A tyrosine on a helix of the target, a RelE/ParE family toxin from a type II toxin-antitoxin system of Pseudomonadota, was the landmark of this site. The same helix carried a histidine and several charged side chains, and beside it lay a hydrophobic patch on a strand. The binder was a helical miniprotein of 90 residues. All structures and binding effects described here came from prediction rather than experiment.

Target sequence: MGKPVKFWGSSQRDVTAFPENAKRIAGHELYLVQQGLDPTDWKAVATVGAGVYEIRVRDEESRGIFRIMYVAKFEDAIHVLHCFQKKTKATAQTDIDLAKERYSDVVAYVQAERAAMRKEKK

Starting binder sequence: SREEEYEVLSEYLAKVRGLRGLPVSEENLGEVSSYLWLMYFEARSPEQLRRYAEEVYEDVERGLREGRSPEEVIRLAEEVIEDFREELRQ

The two are predicted to dock like this:
């Protein structure tokens, strides 16, 4: 059984807006990550945070280029931080900043969940 | 709700993974799972998702047990996706 996926901020709405084929590819890549496998094409994005990676999607039908930034090092879930279409050769600073903000939210969430589990002692 | 829809997705991803004993590759199971994910993204209710996910699963399982090639059973899943998307247009 693979890890669940948790979407942060607007990331689920954003991937849902991808063209159909890109959306299906995104689903396939998330399935691979849920199984503990590497995505088909990926890169580390350490500037966003430790353990952050991006799935790199090239959609032949729309000819679009898409990115899904996620972190999977935490035991509770795969956390999807930001999904976007790459419109220029340089990743926009706004995409980086948004992913950093959501990474920070993930870390706070995981720390709170770990603290809560210690209190429940079962 | 999105939580209920995710629970349905998770249930059917597990069912599809359970087909690993049949003549089907990990790549084929991943492809079927990608269609489950696509429906999850677009579904309007957990009931709608469950109906179409069950149809995908049943068609794929039956096709594999009847000896159809993985390519054939993936086409069956594609037909279910087209029905699903047609319903969304209504």
């Amino acid at each position: 059984m693979g890890k669940p996926v948790k979407f942060w901020g607007s990331s689920q709405r954003d991937v849902t807006a991808f063209p159909e084929n890109a959306k299906r590819i995104a689903g396939h890549e998330l399935y691979l990550v849920q199984q503990g496998l590497d995505p088909t094409d990926w890169k580390a994005v350490a500037t966003v945070g430790a353990g952050v990676y991006e799935i790199r999607v090239r959609d032949e039908e729309s000819r679009g280029i898409f990115r899904i930034m996620y972190v999977a090092k935490f035991e509770d879930a795969i956390h999807v931080l930001h999904c976007f279409q790459k419109k220029t050769k340089a990743t926009a600073q706004t995409d980086i900043d948004l992913a950093k903000e959501r990474y920070s939210d993930v870390v706070a969430y995981v720390q709170a969940e770990r603290a809560a589990m210690r209190k429940e002692k079962k | 709700s999105r939580e209920e829809e995710y629970e349905v997705l998770s249930e059917y991803l597990a069912k599809v993974r359970g087909l690993r004993g049949l003549p089907v590759s990990e790549e084929n199971l991943g492809e079927v799972s990608s269609y489950l994910w696509l429906m999850y993204f677009e579904a309007r209710s957990p009931e709608q998702l469950r109906r179409y996910a069950e149809e995908v699963y049943e068609d794929v399982e039956r096709g594999l047990r009847e000896g159809r090639s993985p390519e054939e059973v993936i086409r069956l899943a594609e037909e279910v996706i087209e029905d699903f998307r047609e319903e969304l247009r209504q």

In the starting model, the binder's second helix lay along target Tyr31, His28, Arg24 and Lys23, with its first and fourth helices adding contacts at the sides. Each mutant was made from the working design, meaning the best one so far, and compared with it. Replacements always refer to the binder.

The mutant p.Ser33Leu underperformed the starting design in silico. Binder Ser33, on the second helix, had rested against the ring of target Tyr31. Leucine often suits an aromatic neighbour, but this mutant could not be placed reliably on the target, so the gap was probably too narrow for a long, branched side chain. Serine stayed.

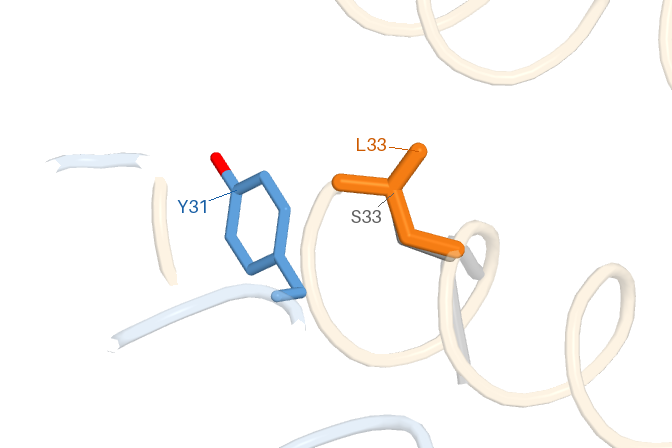
The p.Ser33Leu replacement beside target Tyr31, with the old side chain in gray, the new one in orange and the target in blue. In every panel, a dashed line is a polar contact in that particular model; the description keeps to bonds found in a majority of the models.

The pair p.Ser34Gly/p.Arg85Leu was predicted to impair binding severely and was dropped. Binder Ser34, on the second helix, had lain against target His28, while Arg85, on the fourth, had formed a salt bridge with target Glu20. Leucine has no charge to offer that carboxylate, which was one plausible cost. With no dependable model of the complex, however, this mutant alone could not separate the two replacements.

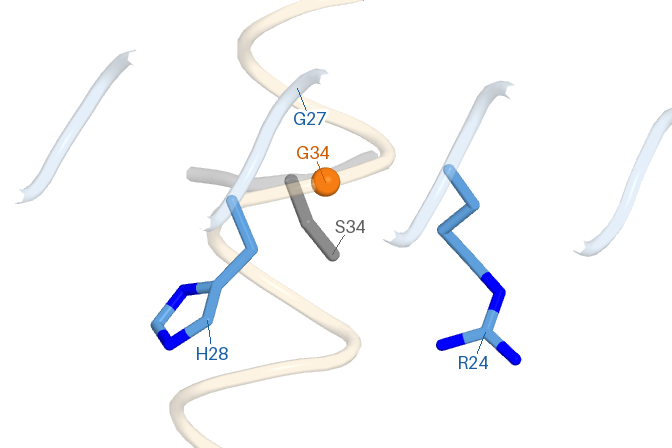
The p.Ser34Gly replacement with target Arg24, Gly27 and His28.

With p.Arg2Thr/p.Tyr6Val, the binder underperformed by a wide margin in silico. Both positions sat on its first helix, where Arg2 had only grazed target Gln12. Tyr6 had packed against target Pro4 and hydrogen-bonded to Gln34 and the backbone of Val5. Valine has neither the reach nor the hydroxyl for that role, making it the likelier cause, although it was not tested alone and the mutant's binding geometry remained uncertain.

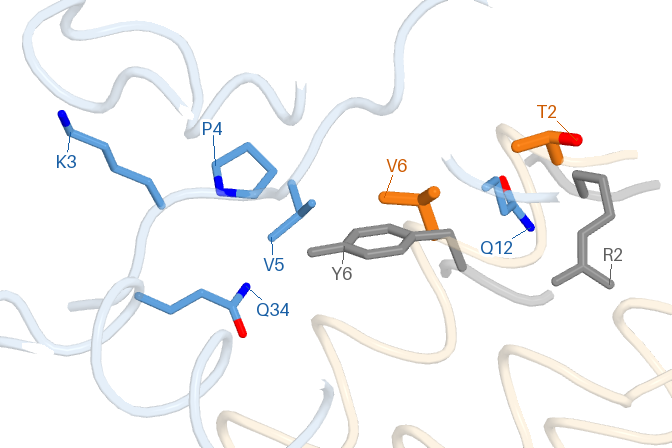
The p.Arg2Thr/p.Tyr6Val replacements with target Lys3, Pro4, Val5, Gln12 and Gln34.

The single replacement p.Phe41Lys was predicted to impair binding greatly. The ring of binder Phe41, on the second helix, had packed against target Val15 and Lys23, and no convincing complex emerged without it. Lysine would bring a positive charge to a greasy surface, next to another lysine, so lost packing and repulsion may both have contributed.

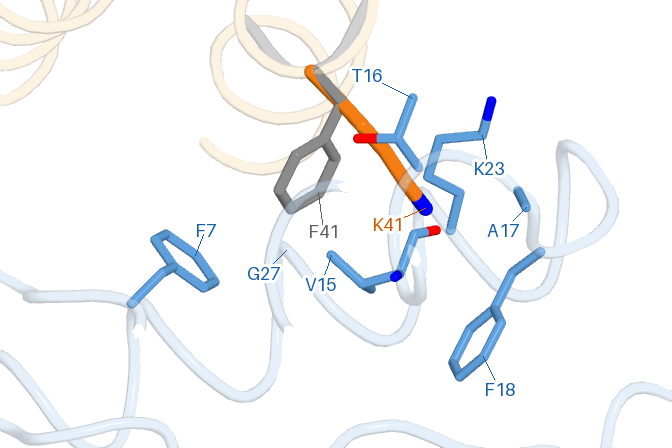
The p.Phe41Lys mutant laid onto the working design's pose, near target Phe7, Val15 and Lys23.

The combination p.Leu13Asp/p.Ser34Phe underperformed badly in silico and yielded no trustworthy bound arrangement. Binder Leu13, on the first helix, had only brushed target Tyr31 and Gln34, while Ser34 had sat against target His28. A phenyl ring in the serine's place could have held the helices apart, and aspartate could have unsettled the binder's own packing. Neither explanation was isolated.

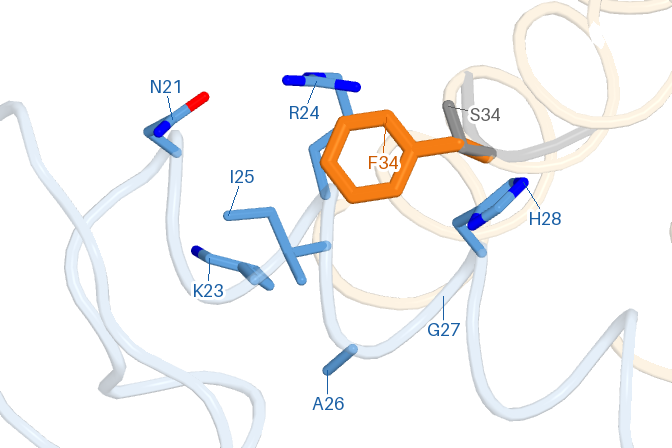
The p.Ser34Phe replacement overlaid on the working design's pose, facing target Arg24, Gly27, His28 and their neighbours.

For p.Trp37Ile/p.Phe41Gln, the prediction was strongly impaired binding, with no well-defined complex. Binder Trp37, on the second helix, had spanned target Val5, Phe7, Gly27 and Leu30 and hydrogen-bonded to Gln34. A turn further on, binder Phe41 had covered target Val15 and Lys23. The smaller isoleucine and polar glutamine presumably left much of this hydrophobic surface unmatched, though their separate shares were unknown.

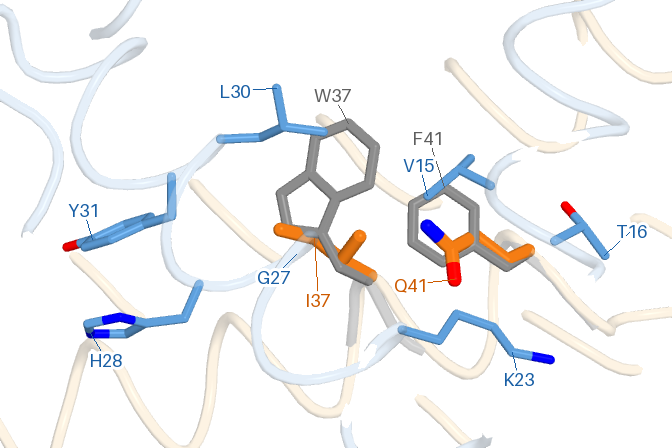
The p.Trp37Ile/p.Phe41Gln mutant laid onto the working design's pose, near target Val15, Lys23, Gly27 and Leu30.

The mutant p.Leu22Asn/p.Arg85Leu heavily underperformed the working design in silico, and its position on the target was unresolved. Binder Leu22 lay in a loop with no consistent target contact, whereas Arg85 had paired with target Glu20. Losing that salt bridge was again a candidate cause, but a polar asparagine might also have disturbed the loop. The starting sequence remained the working design.

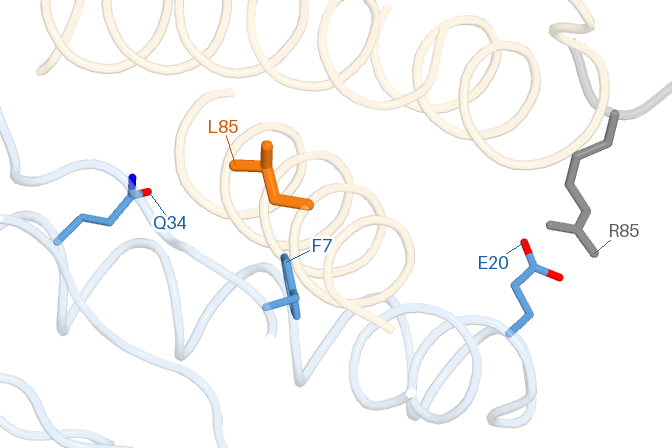
The p.Arg85Leu replacement overlaid on the working design's pose, with target Phe7, Glu20 and Gln34.

On its own, p.Ser34Gly far outperformed the start in silico and became the working design. Where serine had pressed on target His28, glycine only skimmed Arg24, Gly27 and His28. Nearby, binder Leu38 gained packing on target Arg24, and binder Phe41 on target Phe7. Glycine usually destabilizes a helix, but removing the side chain here apparently let its neighbours settle closer to the target. The result also pointed to p.Arg85Leu as the damaging half of the earlier pair that included this glycine.

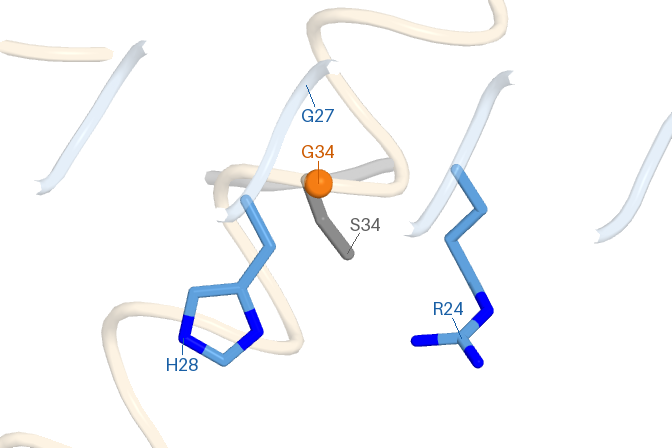
Binder position 34 in p.Ser34Gly, opposite target Arg24, Gly27 and His28.

The replacement p.Leu38Ala was predicted to impair binding and was not kept. From the second helix, binder Leu38 had lain across target Glu20, Lys23 and Arg24, while alanine made only glancing contact with the latter two. Those residues have charged tips but hydrocarbon stems, and a methyl group was probably too short to cover them.

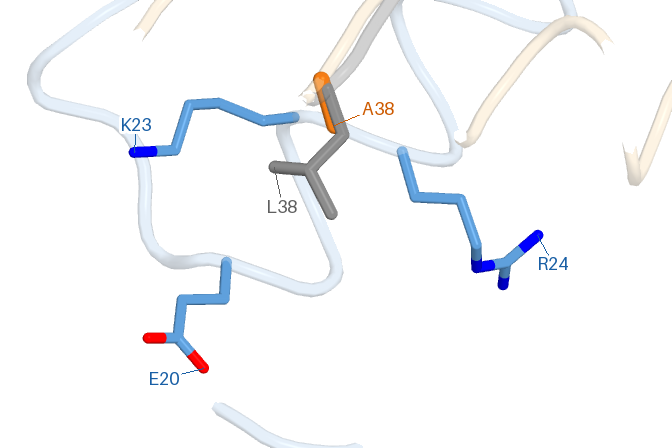
The p.Leu38Ala replacement with target Glu20, Lys23 and Arg24.

Together, p.Leu13Phe/p.Tyr40Gln underperformed sharply in silico. Binder Phe13 packed on target Tyr31, where leucine had merely brushed Gln34. On the second helix, binder Gln40 kept the tyrosine's hydrogen bond to target Gln12 but lost its packing, and binder Phe41 came away from target Phe7. A hydrogen bond alone may have been a poor substitute for the ring, or the bulkier residue 13 may have shifted the binder.

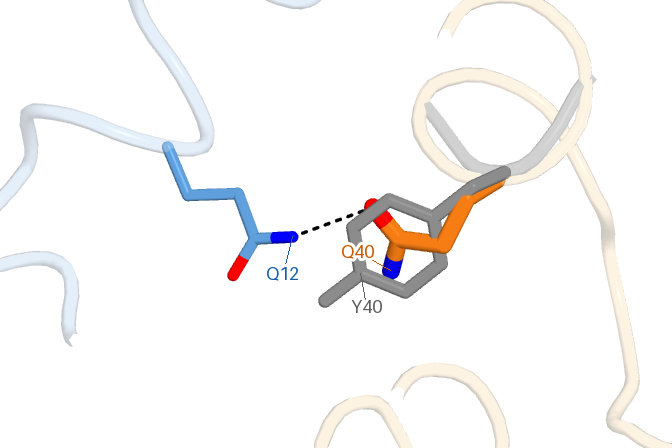
The p.Tyr40Gln replacement beside target Gln12.

The pair p.Gly30Ala/p.Arg85Lys was predicted to improve binding, and both replacements were carried forward. Early in the second helix, binder Gly30 had scarcely reached target His28 and Tyr31. Alanine packed on both, and binder Glu27 gained a hydrogen bond to that histidine. Binder Lys85 preserved the packing and salt bridge with target Glu20 without the arginine's close approach to the like-charged target Lys23. A filled gap, reduced repulsion or both could have accounted for the gain.

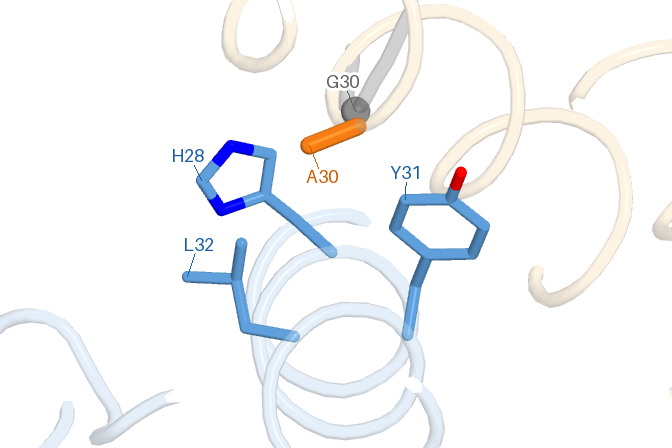
The p.Gly30Ala replacement with target His28, Tyr31 and Leu32.

At the same positions, p.Ala30Tyr/p.Lys85Tyr underperformed drastically in silico. Binder Tyr30 added target Leu32 to the alanine's contacts, and binder Tyr6 gained packing on target Val5. Binder Tyr85 still touched target Glu20 but could form no salt bridge. Binder Glu27, Leu38 and Phe41 also lost their respective contacts with target His28, Glu20 and Phe7. The added packing seemingly could not repay a missing charge pair and a disturbed second helix, whichever tyrosine was more responsible.

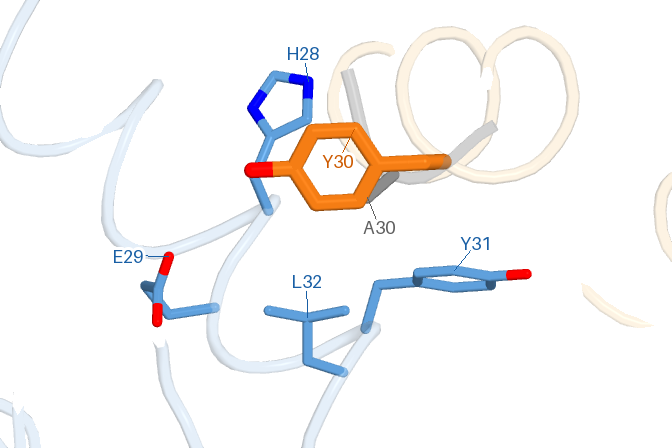
The p.Ala30Tyr replacement with target His28, Glu29, Tyr31 and Leu32.

The mutant p.Gly34Tyr was predicted to impair binding severely. Binder Gly34 had lain just within reach of target Arg24, Gly27 and His28, and with tyrosine there the complex could not be modelled with confidence. Along with the serine and phenylalanine variants, this suggested that the two helices passed too closely here to welcome a side chain.

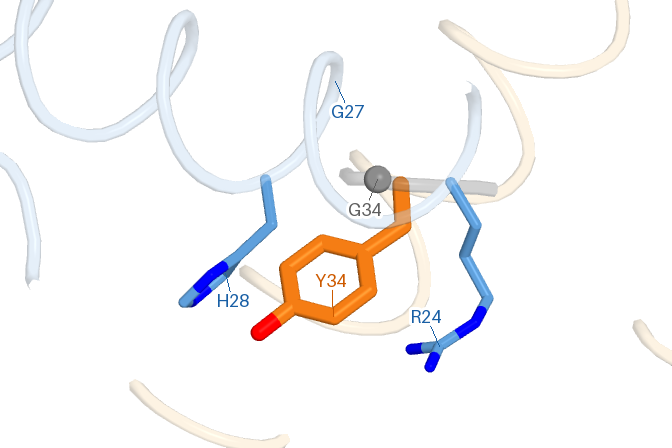
The p.Gly34Tyr replacement facing target Arg24, Gly27 and His28.

Carrying p.Arg17Tyr/p.Tyr40Arg, the binder greatly underperformed the working design in silico. On its first helix, Arg17 had only lightly touched target Tyr31 and Gln35 in that design, whereas tyrosine packed on Met1 and Gln35. Binder Arg40 retained a hydrogen bond to target Gln12 but gave up the packing, as glutamine had. This recurring loss implicated the ring at position 40, although neither mutant changed that position alone.

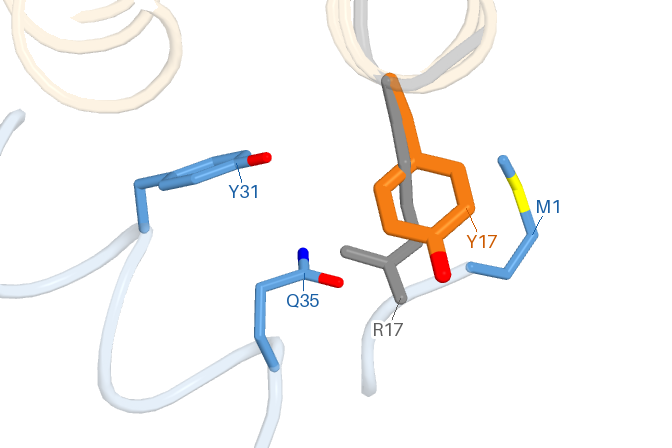
The p.Arg17Tyr replacement with target Met1, Tyr31 and Gln35.

The first-helix replacements p.Arg2Glu/p.Ser10Thr were predicted to impair binding. Binder residue 2 grazed target Gln12 with either charge, and Thr10 lost the serine's faint contact with target Met1. Between them, binder Tyr6 lost its packing on target Pro4 and its hydrogen bond to Gln34. A small shift of the helix might explain this, but the contacts did not reveal which replacement caused it.

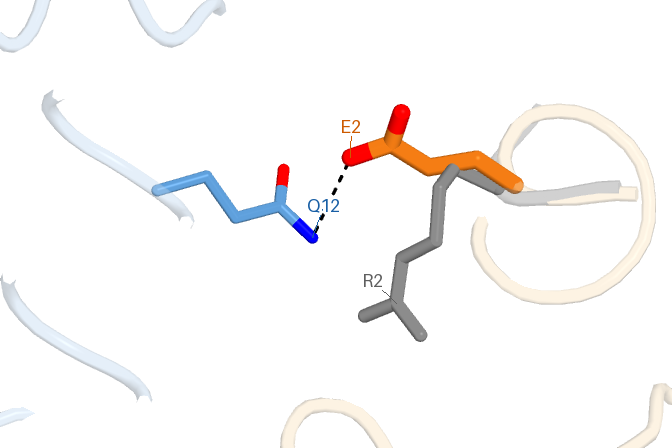
The p.Arg2Glu replacement near target Gln12.

The mutant p.Trp37His underperformed by a large margin in silico, leaving no reliable bound model. Histidine can donate a hydrogen bond, as binder Trp37 had to target Gln34, but its ring is smaller and more polar. It probably could not bridge target Val5, Phe7, Gly27 and Leu30, which suggested that the broad hydrophobic face of the indole was central to its role.

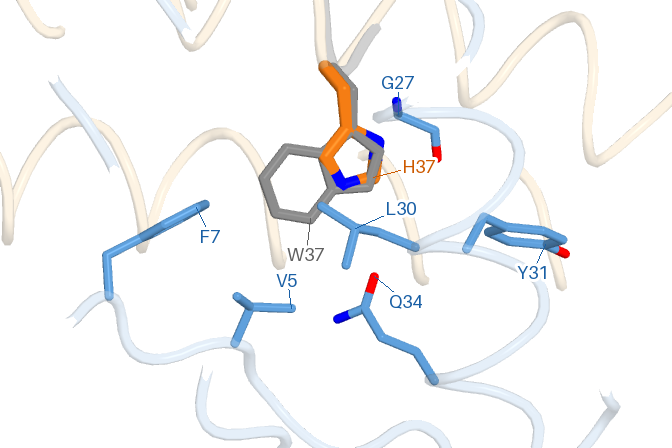
The p.Trp37His replacement among target Val5, Phe7, Gly27, Leu30, Tyr31 and Gln34.

The replacement p.Ser33Ala outperformed the working design in silico and was adopted. Alanine packed on target Tyr31 as serine had, and binder Leu29 now joined it there, although binder Tyr6 lost its hydrogen bond to target Gln34. A methyl group favours a helix and suits an aromatic face. It plausibly offered a nonpolar contact without the crowding suspected for leucine.

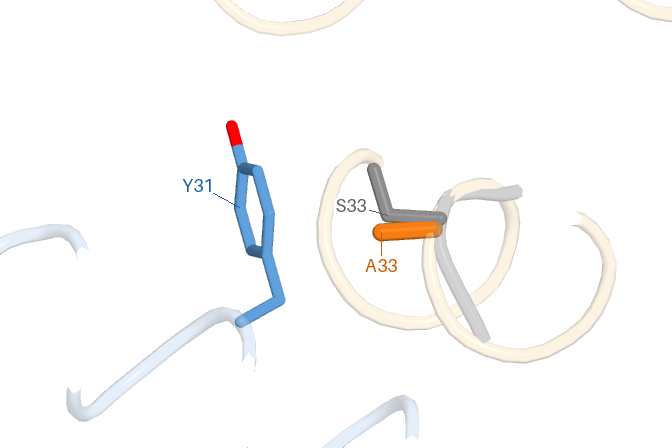
The p.Ser33Ala replacement beside target Tyr31.

With p.Arg17Asn, predicted binding was essentially unchanged, and arginine stayed. In the working design, binder Arg17 now packed on target Met1 and hydrogen-bonded to Gln35. The shorter asparagine only skimmed target Met1, Tyr31 and Gln35, and binder Tyr6 slipped off target Pro4. These losses carried no evident cost, so the arginine's contacts probably contributed little.

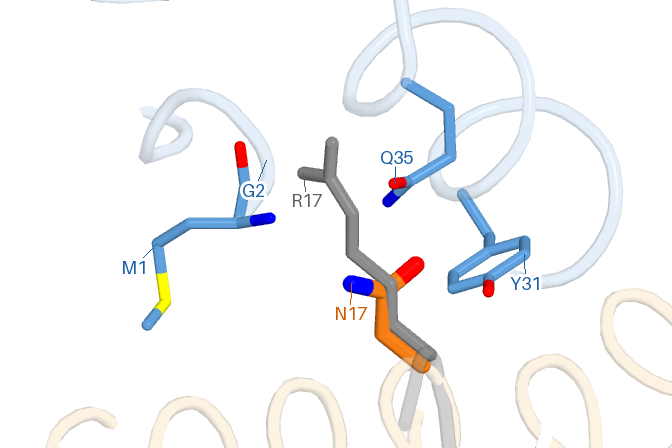
The p.Arg17Asn replacement with target Met1, Gly2, Tyr31 and Gln35.

The mutant p.Arg17Val roughly matched the working design in silico and did not displace it. Valine exchanged the arginine's contacts with target Met1 and Gln35 for packing on Tyr31. Charged, polar and hydrophobic side chains thus fared alike here, consistent with a tolerant position at the rim of the interface.

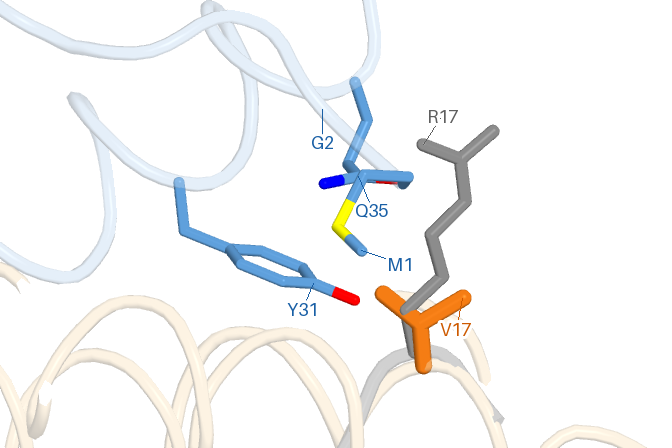
The p.Arg17Val replacement with target Met1, Gly2, Tyr31 and Gln35.

The best design overall was p.Gly30Ala/p.Ser33Ala/p.Ser34Gly/p.Arg85Lys, which far outperformed the start in silico and had a confidently predicted interface.

Final binder sequence: SREEEYEVLSEYLAKVRGLRGLPVSEENLAEVAGYLWLMYFEARSPEQLRRYAEEVYEDVERGLREGRSPEEVIRLAEEVIEDFKEELRQ

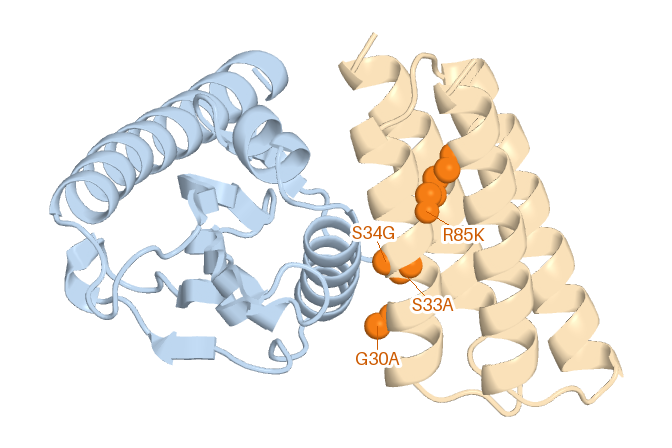
The whole final complex, with the target in pale blue, the binder in pale orange and the side chains that differ from the start as orange spheres.

Against this target, the predictions favoured a binder helix with very small residues along one stretch and large hydrophobic ones along the next. Glycine suited binder position 34, opposite target Gly27 and His28. Alanine suited position 33, against target Tyr31, and probably position 30, where it was introduced only as part of a pair. Further along, the models preferred Trp37 over the target's hydrophobic patch, Leu38 across the stems of its charged residues, and Phe41 against target Phe7, Val15 and Lys23.

On the less direct evidence of double mutants, the predictions also favoured tyrosines at binder positions 6 and 40, each combining packing with hydrogen bonding, and a positive charge at 85 to meet target Glu20. Position 17 allowed more freedom. The changes to avoid, as computed, were added bulk at 33, 34 and probably 30, smaller or more polar side chains at 37, 38 and 41, and probably a neutral residue at 85.